Scientist: The target is a PqqD family peptide modification chaperone, or possibly one domain of it: MMKNDRNVLEMIPVRNEKILWEVKEDKVLLTINRDRTFDRLMNKLFKTPLKTTVELEEFGSFVWQKCDGTNTIGDLSNLLEENFGEKAHPVLERLLIYMKSLRENNFIHLK

The starting antibody Fv, numbered sequentially along each chain, is: VH: EVKLLESGPGLVAPSESLSITCTISGFSITDYLISWIRQPPGKGLEWLGVISNKGGTVFNSLFKSRLSITRDNSKSQVFLEMDSLQTDDTAMYYCAKLTDTLVMDYWGQGTSVTVSS VL: EIVMTQSPKFMSTSIGDRVNITCKATQNVDNAFTWYQQKPGQSPQALIFLASLPMTGVPARFTGSGSGTDFTLTINNVKSEDLADYFCLQGGGEELTFGSGTKLEIK

Backbone model:
């Protein structure tokens, strides 16, 4: 990925369609199937499979909702600046770190 | 708004038992886990155990023989019991809400327990 | 049984500096990993969960990185209010385990 000739600002993040989500009190709640990451402790507590709920904070909730396949990372940077102003600064650096986090958690992919 | 409040005895004699109550408000769902943590003065955090909304428990293996965690849903309370206290059990004791991603996102203010003659 | 080795134990730094705090697990915990801040006289507060996602209200200068066994909390542009103890927590095992903590002082 890092040695890709393509400008990262032109990449388009897309939500993983297997992840259900809703907006509650202006924050995104993701619902994912329980995976092996949390299985050891949770299996000791429960006999049946559980869904895992992940709450995103305000910045991440905004970004998540815009990862619909129609926005480049550059577009997202502009949208964050428009919506949050100074509160989003440093916008691009923060956004790129967040995109890496979402991809590493398999919440999005980049096309 | 989720709030947790610990209530304990303050002072306990060596070899006696500790009982701490965590009173919870702001719960509208039954899926929360409650974790217990302690912090000896000037030292780090020690996880003690967790109880699920259905009563299942997991304990820190170092304390398992001395610990019990129970709950009373009608009173929105969770209880920590610890037996055979010694002076090195002196600590701040916390209860915390534990999320599905194993984050303690809401903590009580803690209750101080001193084990002394 | 998963042991967490946290370093440094103590760090003194200046406002504006960049600080790295590390935790190393004896077994793979994937991204079941959380960083906590405890300011003097307060209960701990979660900062970063799933190794790298910020909690609500956490300033952008706090970032988390790593997966598996090696994790880093980075504080960029340290401010006076960052004076605190910092703890990691692993959740990949059968029990939860805190790191031993890092005391951050601001000169």
């Amino acid at each position: 990925m890092m040695k890709n000739d393509r400008n990262v600002l032109e990449m388009i993040p897309v939500r993983n369609e297997k992840i259900l989500w809703e907006v509650k009190e202006d924050k995104v709640l993701l619902t994912i199937n329980r995976d092996r990451t949390f299985d050891r402790l949770m299996n000791k507590l429960f006999k049946t499979p559980l869904k895992t709920t992940v709450e995103l904070e305000e910045f991440g909730s905004f970004v998540w909702q815009k990862c619909d396949g129609t926005n480049t990372i550059g577009d997202l940077s502009n949208l964050l600046e428009e919506n949050f102003g100074e509160k989003a600064h440093p916008v691009l650096e923060r956004l790129l770190i967040y995109m890496k986090s979402l991809r590493e958690n398999n919440f999005i992919h980049l096309k | 708004e989720v709030k947790l409040l610990e209530s304990g005895p303050g002072l306990v004699a060596p070899s006696e038992s500790l009982s701490i109550t965590c009173t919870i408000s702001g719960f509208s769902i039954t899926d929360y886990l409650i974790s217990w943590i302690r912090q000896p003065p000037g030292k780090g955090l020690e996880w003690l155990g967790v109880i699920s909304n259905k009563g299942g428990t997991v304990f820190n293996s170092l304390f398992k023989s001395r610990l019990s965690i129970t709950r009373d849903n009608s009173k929105s309370q969770v209880f920590l019991e610890m037996d055979s206290l010694q002076t090195d059990d002196t600590a701040m004791y916390y209860c915390a809400k534990l999320t599905d991603t194993l984050v303690m996102d809401y903590w009580g203010q803690g209750t101080s327990v001193t084990v002394s003659s | 049984e998963i042991v967490m080795t946290q370093s440094p134990k103590f760090m003194s730094t200046s406002i504006g500096d960049r600080v790295n705090i590390t935790c190393k697990a004896t077994q793979n915990v994937d991204n079941a990993f959380t960083w906590y801040q405890q300011k003097p006289g307060q209960s701990p507060q979660a900062l970063i969960f799933l190794a790298s996602l910020p909690m609500t209200g956490v300033p952008a200068r706090f970032t988390g990185s790593g997966s598996g066994t090696d994790f880093t909390l980075t504080i960029n542009n340290v401010k006076s209010e960052d004076l605190a103890d910092y703890f990691c927590l692993q959740g990949g095992g059968e029990e939860l385990t805190f790191g031993s903590g890092t005391k951050l002082e601001i000169k």

Colleague: All structures and binding effects here are computed predictions; none is a measurement.

Scientist: The first candidate is heavy Gly56→Ala / light Phe49→Gly / light Met55→Tyr. Phe49 rests on target Val54, while Gly56 and Met55 graze target Leu45 and Glu57, respectively. What happens?

Colleague: Predicted binding is weaker, so the start remains the baseline. Ala56 packs against target Leu45, but neither light position holds a steady contact. Removing the aromatic ring from Val54 may contribute, though the substitutions cannot be separated.

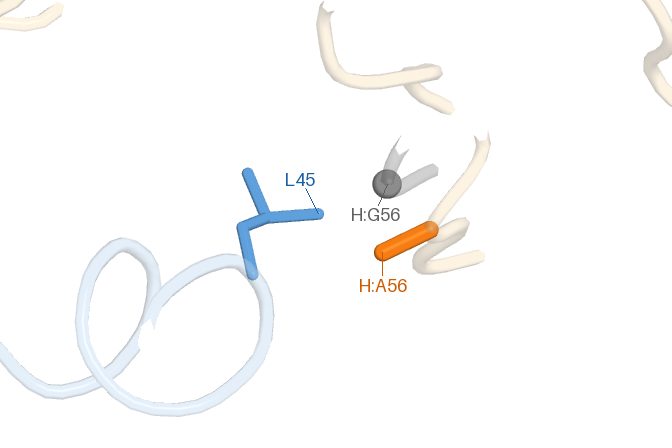
Heavy Gly56→Ala beside target Leu45, with old side chains gray, new ones orange and target residues blue. These views use one predicted model apiece and draw its polar contacts as dashes; the text counts only contacts that most of the models share.

Scientist: What about light Asp30→Glu? The aspartate lies against target Thr37.

Colleague: Predicted binding is about the same, and the baseline stays. The longer glutamate finds no steady partner, suggesting that the Thr37 contact matters little.

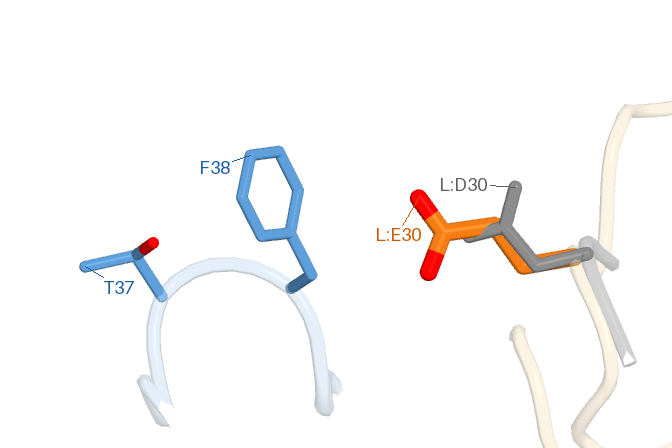
Light Asp30→Glu near target Thr37 and Phe38.

Scientist: Consider light Asn31→Thr / Leu53→Phe / Pro54→Thr. On the target, Asn31 hydrogen-bonds to Asn105, Leu53 touches Tyr98, and Pro54 touches Glu57 and Tyr98.

Colleague: The combination is predicted to impair binding and is dropped. Thr31 keeps the hydrogen bond, and Phe53 spreads across target Leu56, Tyr98, Leu102 and Phe107, but Thr54 only brushes Glu57. Losing proline's rigid ring against Tyr98 could outweigh the added packing.

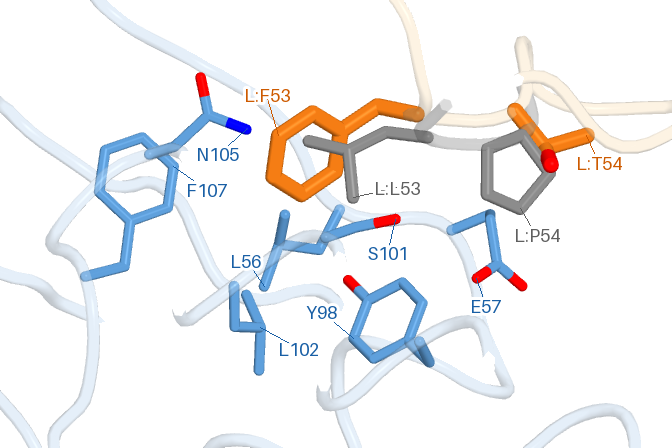
Light Leu53→Phe / Pro54→Thr with target residues including Glu57, Tyr98 and Phe107.

Scientist: And heavy Thr101→Met / light Leu53→Asn / light Glu94→Tyr? Thr101 meets target Phe38, Leu53 meets target Tyr98, and Glu94 touches target Arg40 and forms a salt bridge with Lys44.

Colleague: Predicted binding is far weaker, so we keep the baseline. The complex has no reliable predicted arrangement, leaving no contacts to interpret. Giving up both a charge pair and a hydrophobic side chain is one possible cause.

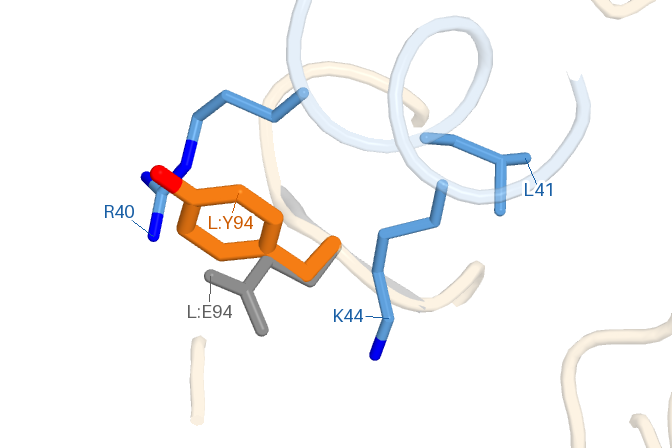
Light Glu94→Tyr, overlaid on the earlier design's pose, near target Arg40, Leu41 and Lys44.

Scientist: Light Ala32 sits against target Phe38. What does Ala32→Gly do?

Colleague: It leaves predicted binding essentially unchanged and is not adopted. Glycine scarcely reaches the ring, so the methyl group seems to contribute little.

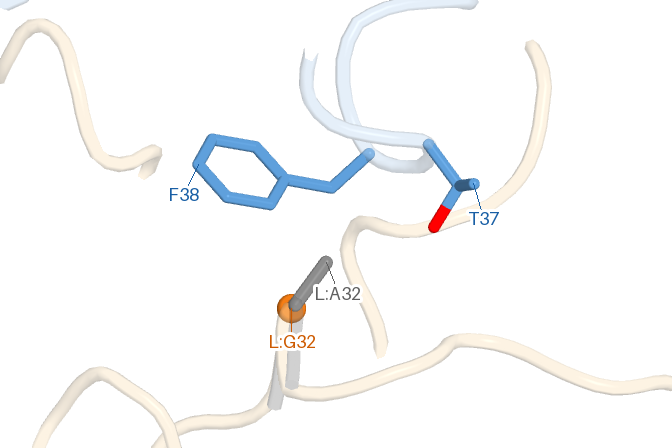
Light Ala32→Gly beside target Thr37 and Phe38.

Scientist: How about heavy Val58→Ile? This CDR-H2 valine contacts target Leu41, Lys44 and Leu45.

Colleague: That is predicted to improve binding, and it becomes the baseline. Isoleucine touches the same helical residues, and its extra carbon probably fits the largely nonpolar surface more fully. Heavy Leu102 also trades target Leu41 for Met42.

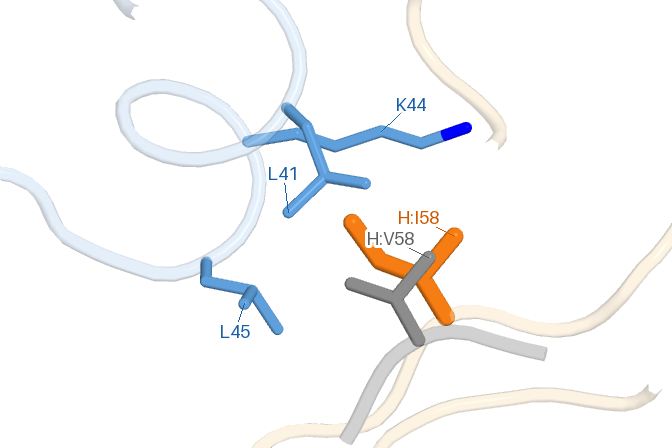
Heavy Val58→Ile with target Leu41, Lys44 and Leu45.

Scientist: In CDR-H3, heavy Thr101 packs against target Phe38. What comes of Thr101→Asn?

Colleague: No real change in binding is predicted, so threonine stays. Asparagine hydrogen-bonds to target Thr52 and the Thr53 backbone, but packing on target Phe38, Leu45 and Tyr98 is lost at several positions. The gains and losses may cancel.

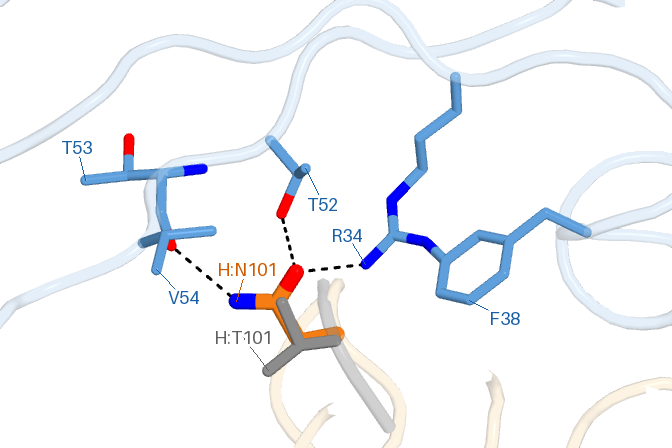
Heavy Thr101→Asn with target residues including Phe38, Thr52 and Thr53.

Scientist: Take heavy Asp100→Ser / light Asp30→Gly / light Glu94→Asp. Asp100 touches target Thr52, Asp30 skims target Arg36 and Thr37, and Glu94 pairs with target Lys44.

Colleague: Predicted binding is stronger, and all three enter the baseline. Ser100 still touches Thr52 and adds hydrogen bonds to target Arg34 and the Thr53 backbone. Asp94 forms a salt bridge with target Arg40 while resting on Lys44, and Gly30 just reaches target Phe38. The smaller residues may let the loops settle better, but no single substitution can be credited.

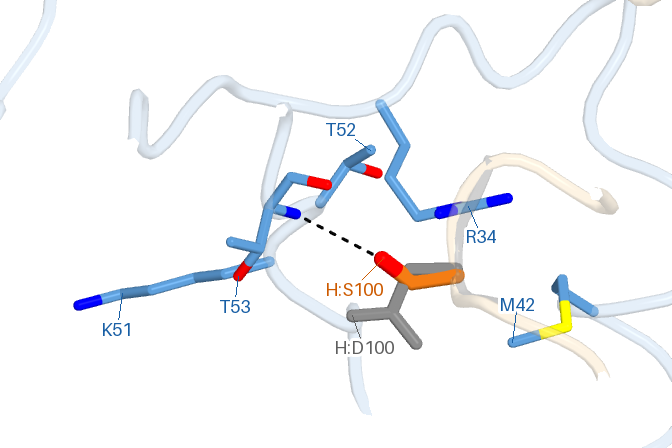
Heavy Asp100→Ser with target residues including Arg34, Thr52 and Thr53.

Scientist: What of heavy Lys54→Glu / light Asn31→Arg / light Ala32→Asn? Lys54 has no lasting contact, Asn31 hydrogen-bonds to target Asn105, and Ala32 now hardly meets target Phe38.

Colleague: Together they are predicted to strengthen binding, giving a new baseline. Glu54 packs against target Phe46. Arg31 keeps the Asn105 bond and adds a salt bridge to target Glu104, while Asn32 hydrogen-bonds to the Phe38 backbone. Any of these could contribute.

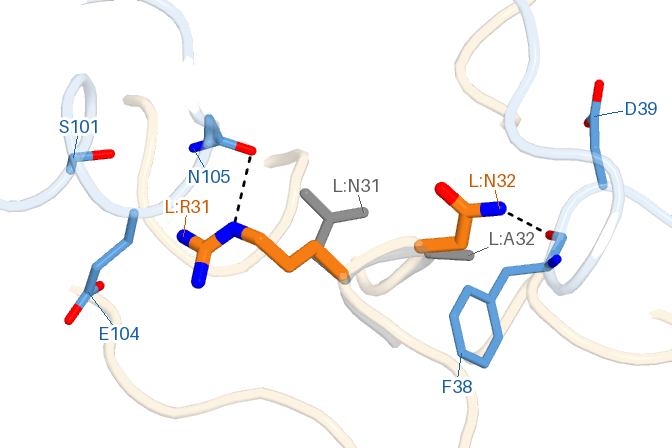
Light Asn31→Arg / Ala32→Asn with target residues including Phe38, Glu104 and Asn105.

Scientist: Then there is light Arg31→Thr / Ser52→Pro / Gly91→Asp. Arg31 engages target Glu104 and Asn105, Ser52 hydrogen-bonds to target Ser101, and Gly91 grazes target Phe38.

Colleague: This is expected to hurt binding, so the baseline holds. The antibody shifts on the target. Thr31 merely touches Asn105, and Pro52 packs on target Ser101 and Phe107 without the hydrogen bond. Asp91 pairs with target Arg34 but sits near the negative Asp39. Lost polar contacts and charge repulsion may both count.

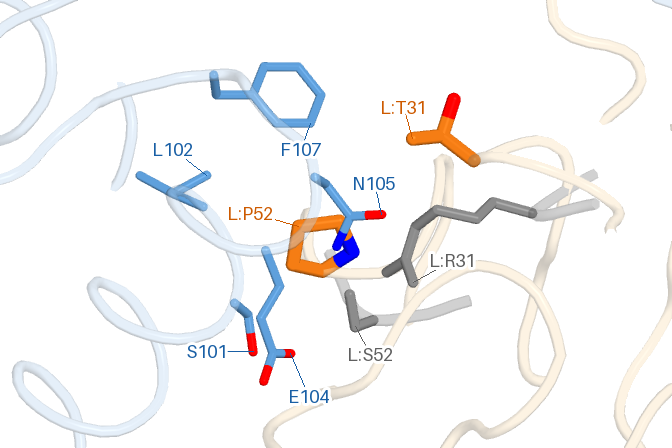
Light Ser52→Pro / Arg31→Thr with target residues including Ser101, Glu104 and Asn105.

Scientist: How does heavy Asn53→Ser / light Ser52→Ile / light Gly93→Ala fare? Asn53 brushes target Phe46, Ser52 bonds to target Ser101, and Gly93 shares a backbone hydrogen bond with target Leu41.

Colleague: It is predicted to weaken binding greatly and is set aside. Ser53 still brushes Phe46. Ile52 packs against target Ser101, Leu102 and Asn105 but has no hydroxyl for hydrogen bonding, and Ala93 loses the backbone bond. Those missing bonds are plausible causes.

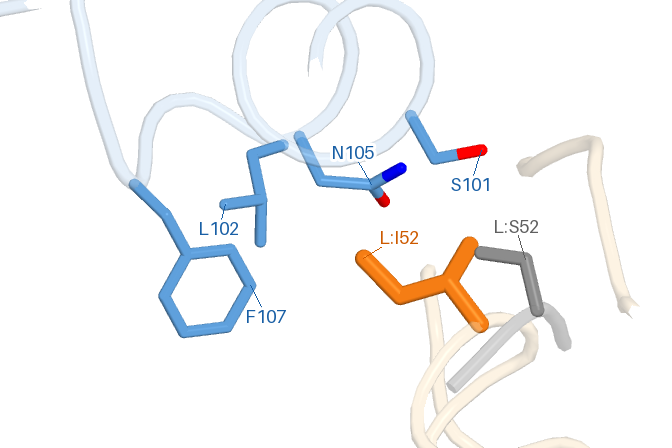
Light Ser52→Ile with target Ser101, Leu102, Asn105 and Phe107.

Scientist: And light Arg31→Leu alone? Arginine makes the salt bridge to target Glu104 and the hydrogen bond to Asn105.

Colleague: Predicted binding holds roughly level, and the baseline keeps arginine. Leucine only packs against Asn105. Those polar bonds therefore look dispensable, and their loss probably does not explain the result for the candidate with Pro52.

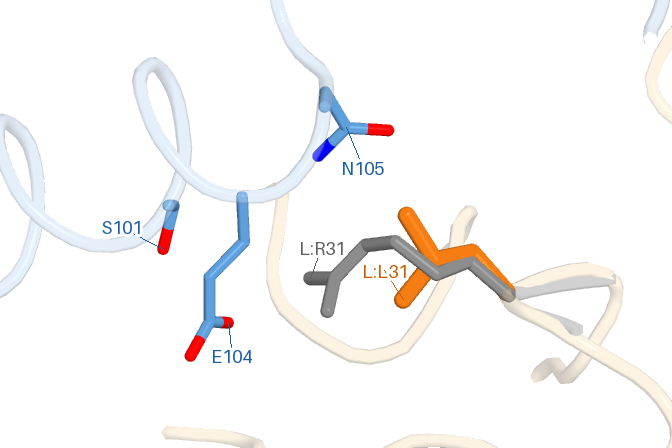
Light Arg31→Leu with target Ser101, Glu104 and Asn105.

Scientist: Suppose we have light Ser52→Asn / Pro54→Lys / Gly93→Leu. On the target, Ser52 bonds to Ser101, Pro54 lies on Glu57 and Tyr98, and Gly93 bonds to the Leu41 backbone.

Colleague: Predicted binding is much weaker, and the baseline stands. Asn52 hydrogen-bonds to target Ser101, Glu104 and Asn105, and Leu93 retains the backbone bond, so missing hydrogen bonds are not the explanation. Lys54 barely reaches Glu57, and light Leu50 and Leu53 lose target Val54 and Tyr98. The larger side chains may disturb CDR-L2's fit.

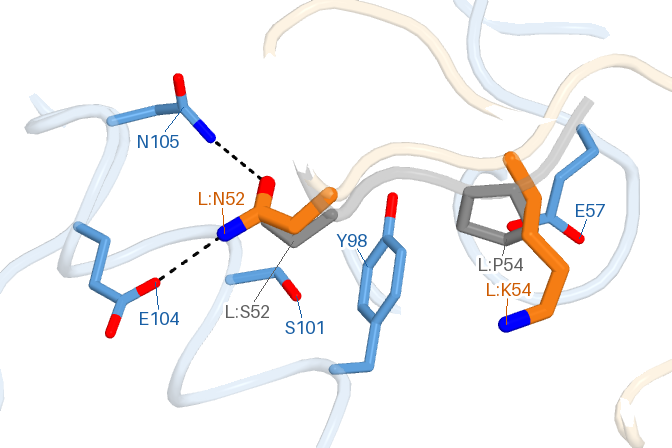
Light Ser52→Asn / Pro54→Lys with target residues including Glu57, Tyr98 and Ser101.

Scientist: Light Thr56 touches and hydrogen-bonds to target Lys27. What about Thr56→Trp?

Colleague: It is expected to hurt binding severely and is not kept. Tryptophan lies instead against target Glu57, Phe59, Arg94 and Tyr98, while light Arg31 loses target Glu104 and heavy Asp31 approaches the like-charged target Glu25. Accommodating the bulky ring apparently disturbs distant parts of the interface.

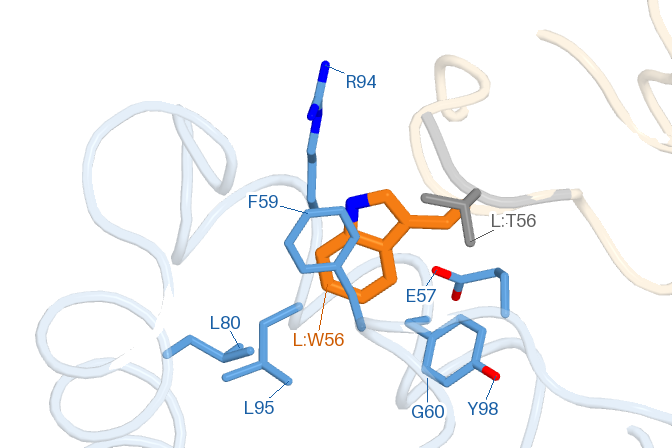
Light Thr56→Trp, with the old binder overlaid on the new pose, near target residues including Glu57, Phe59, Arg94 and Tyr98.

Scientist: What happens with light Ser52→Gln / Gly92→Glu / Gly93→Phe? Ser52 bonds to target Ser101, Gly92 skims target Thr37, Phe38 and Arg40, and Gly93 bonds to the target's Leu41 backbone.

Colleague: The set is predicted to impair binding sharply, leaving the baseline in place. Gln52 hydrogen-bonds to target Ser101 and Glu104, Glu92 makes a backbone bond with Arg40, and Phe93 keeps the one with Leu41. However, light Asn28, Leu50 and Thr56 lose their contacts with target Phe38, Val54 and Lys27. Added bulk or reduced loop flexibility may be responsible.

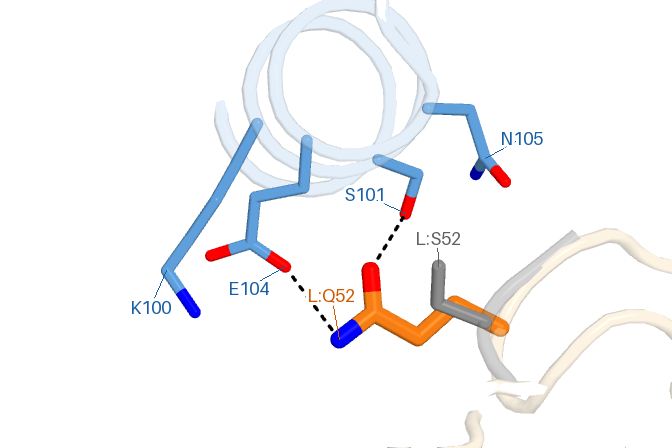
Light Ser52→Gln with target Lys100, Ser101, Glu104 and Asn105.

Scientist: Which design is best overall?

Colleague: The one carrying heavy Lys54→Glu / Val58→Ile / Asp100→Ser and light Asp30→Gly / Asn31→Arg / Ala32→Asn / Glu94→Asp. Its predicted binding is far stronger than the start's, with a confidently modelled interface: VH: EVKLLESGPGLVAPSESLSITCTISGFSITDYLISWIRQPPGKGLEWLGVISNEGGTIFNSLFKSRLSITRDNSKSQVFLEMDSLQTDDTAMYYCAKLTSTLVMDYWGQGTSVTVSS VL: EIVMTQSPKFMSTSIGDRVNITCKATQNVGRNFTWYQQKPGQSPQALIFLASLPMTGVPARFTGSGSGTDFTLTINNVKSEDLADYFCLQGGGDELTFGSGTKLEIK

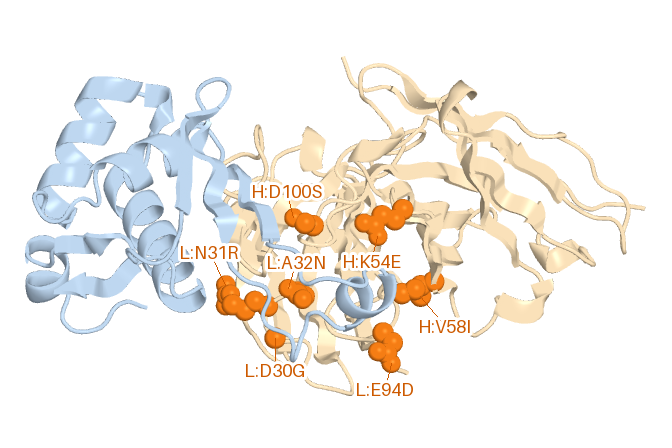
The whole final complex, with the target pale blue, the binder pale orange and side chains that differ from the start as orange spheres.

Scientist: So what does this target want from a binder?

Colleague: The predictions favor hydrophobic cover for target Leu41, Met42, Leu45 and Phe46, supplied by heavy Leu33, Trp47, Val50, Ile58 and Leu102 and light Leu96. Ile58 is the only gain traced to a single substitution. They also favor light Phe49 and Leu50 on target Val54, and light Leu53 and Pro54 on target Tyr98.

Around that packing, they favor compact polar residues: heavy Ser100 by target Thr53, and light Asn32, Ser52, Thr56 and Asp94 by target Phe38, Ser101, Lys27 and Lys44, respectively. Light position 31 accepts arginine or leucine.

Avoid tryptophan at light 56, and be wary of replacing light Ser52, Pro54 or Gly93, although those were changed only in combinations. Extra contacts at one position often bring no predicted benefit when others are lost elsewhere.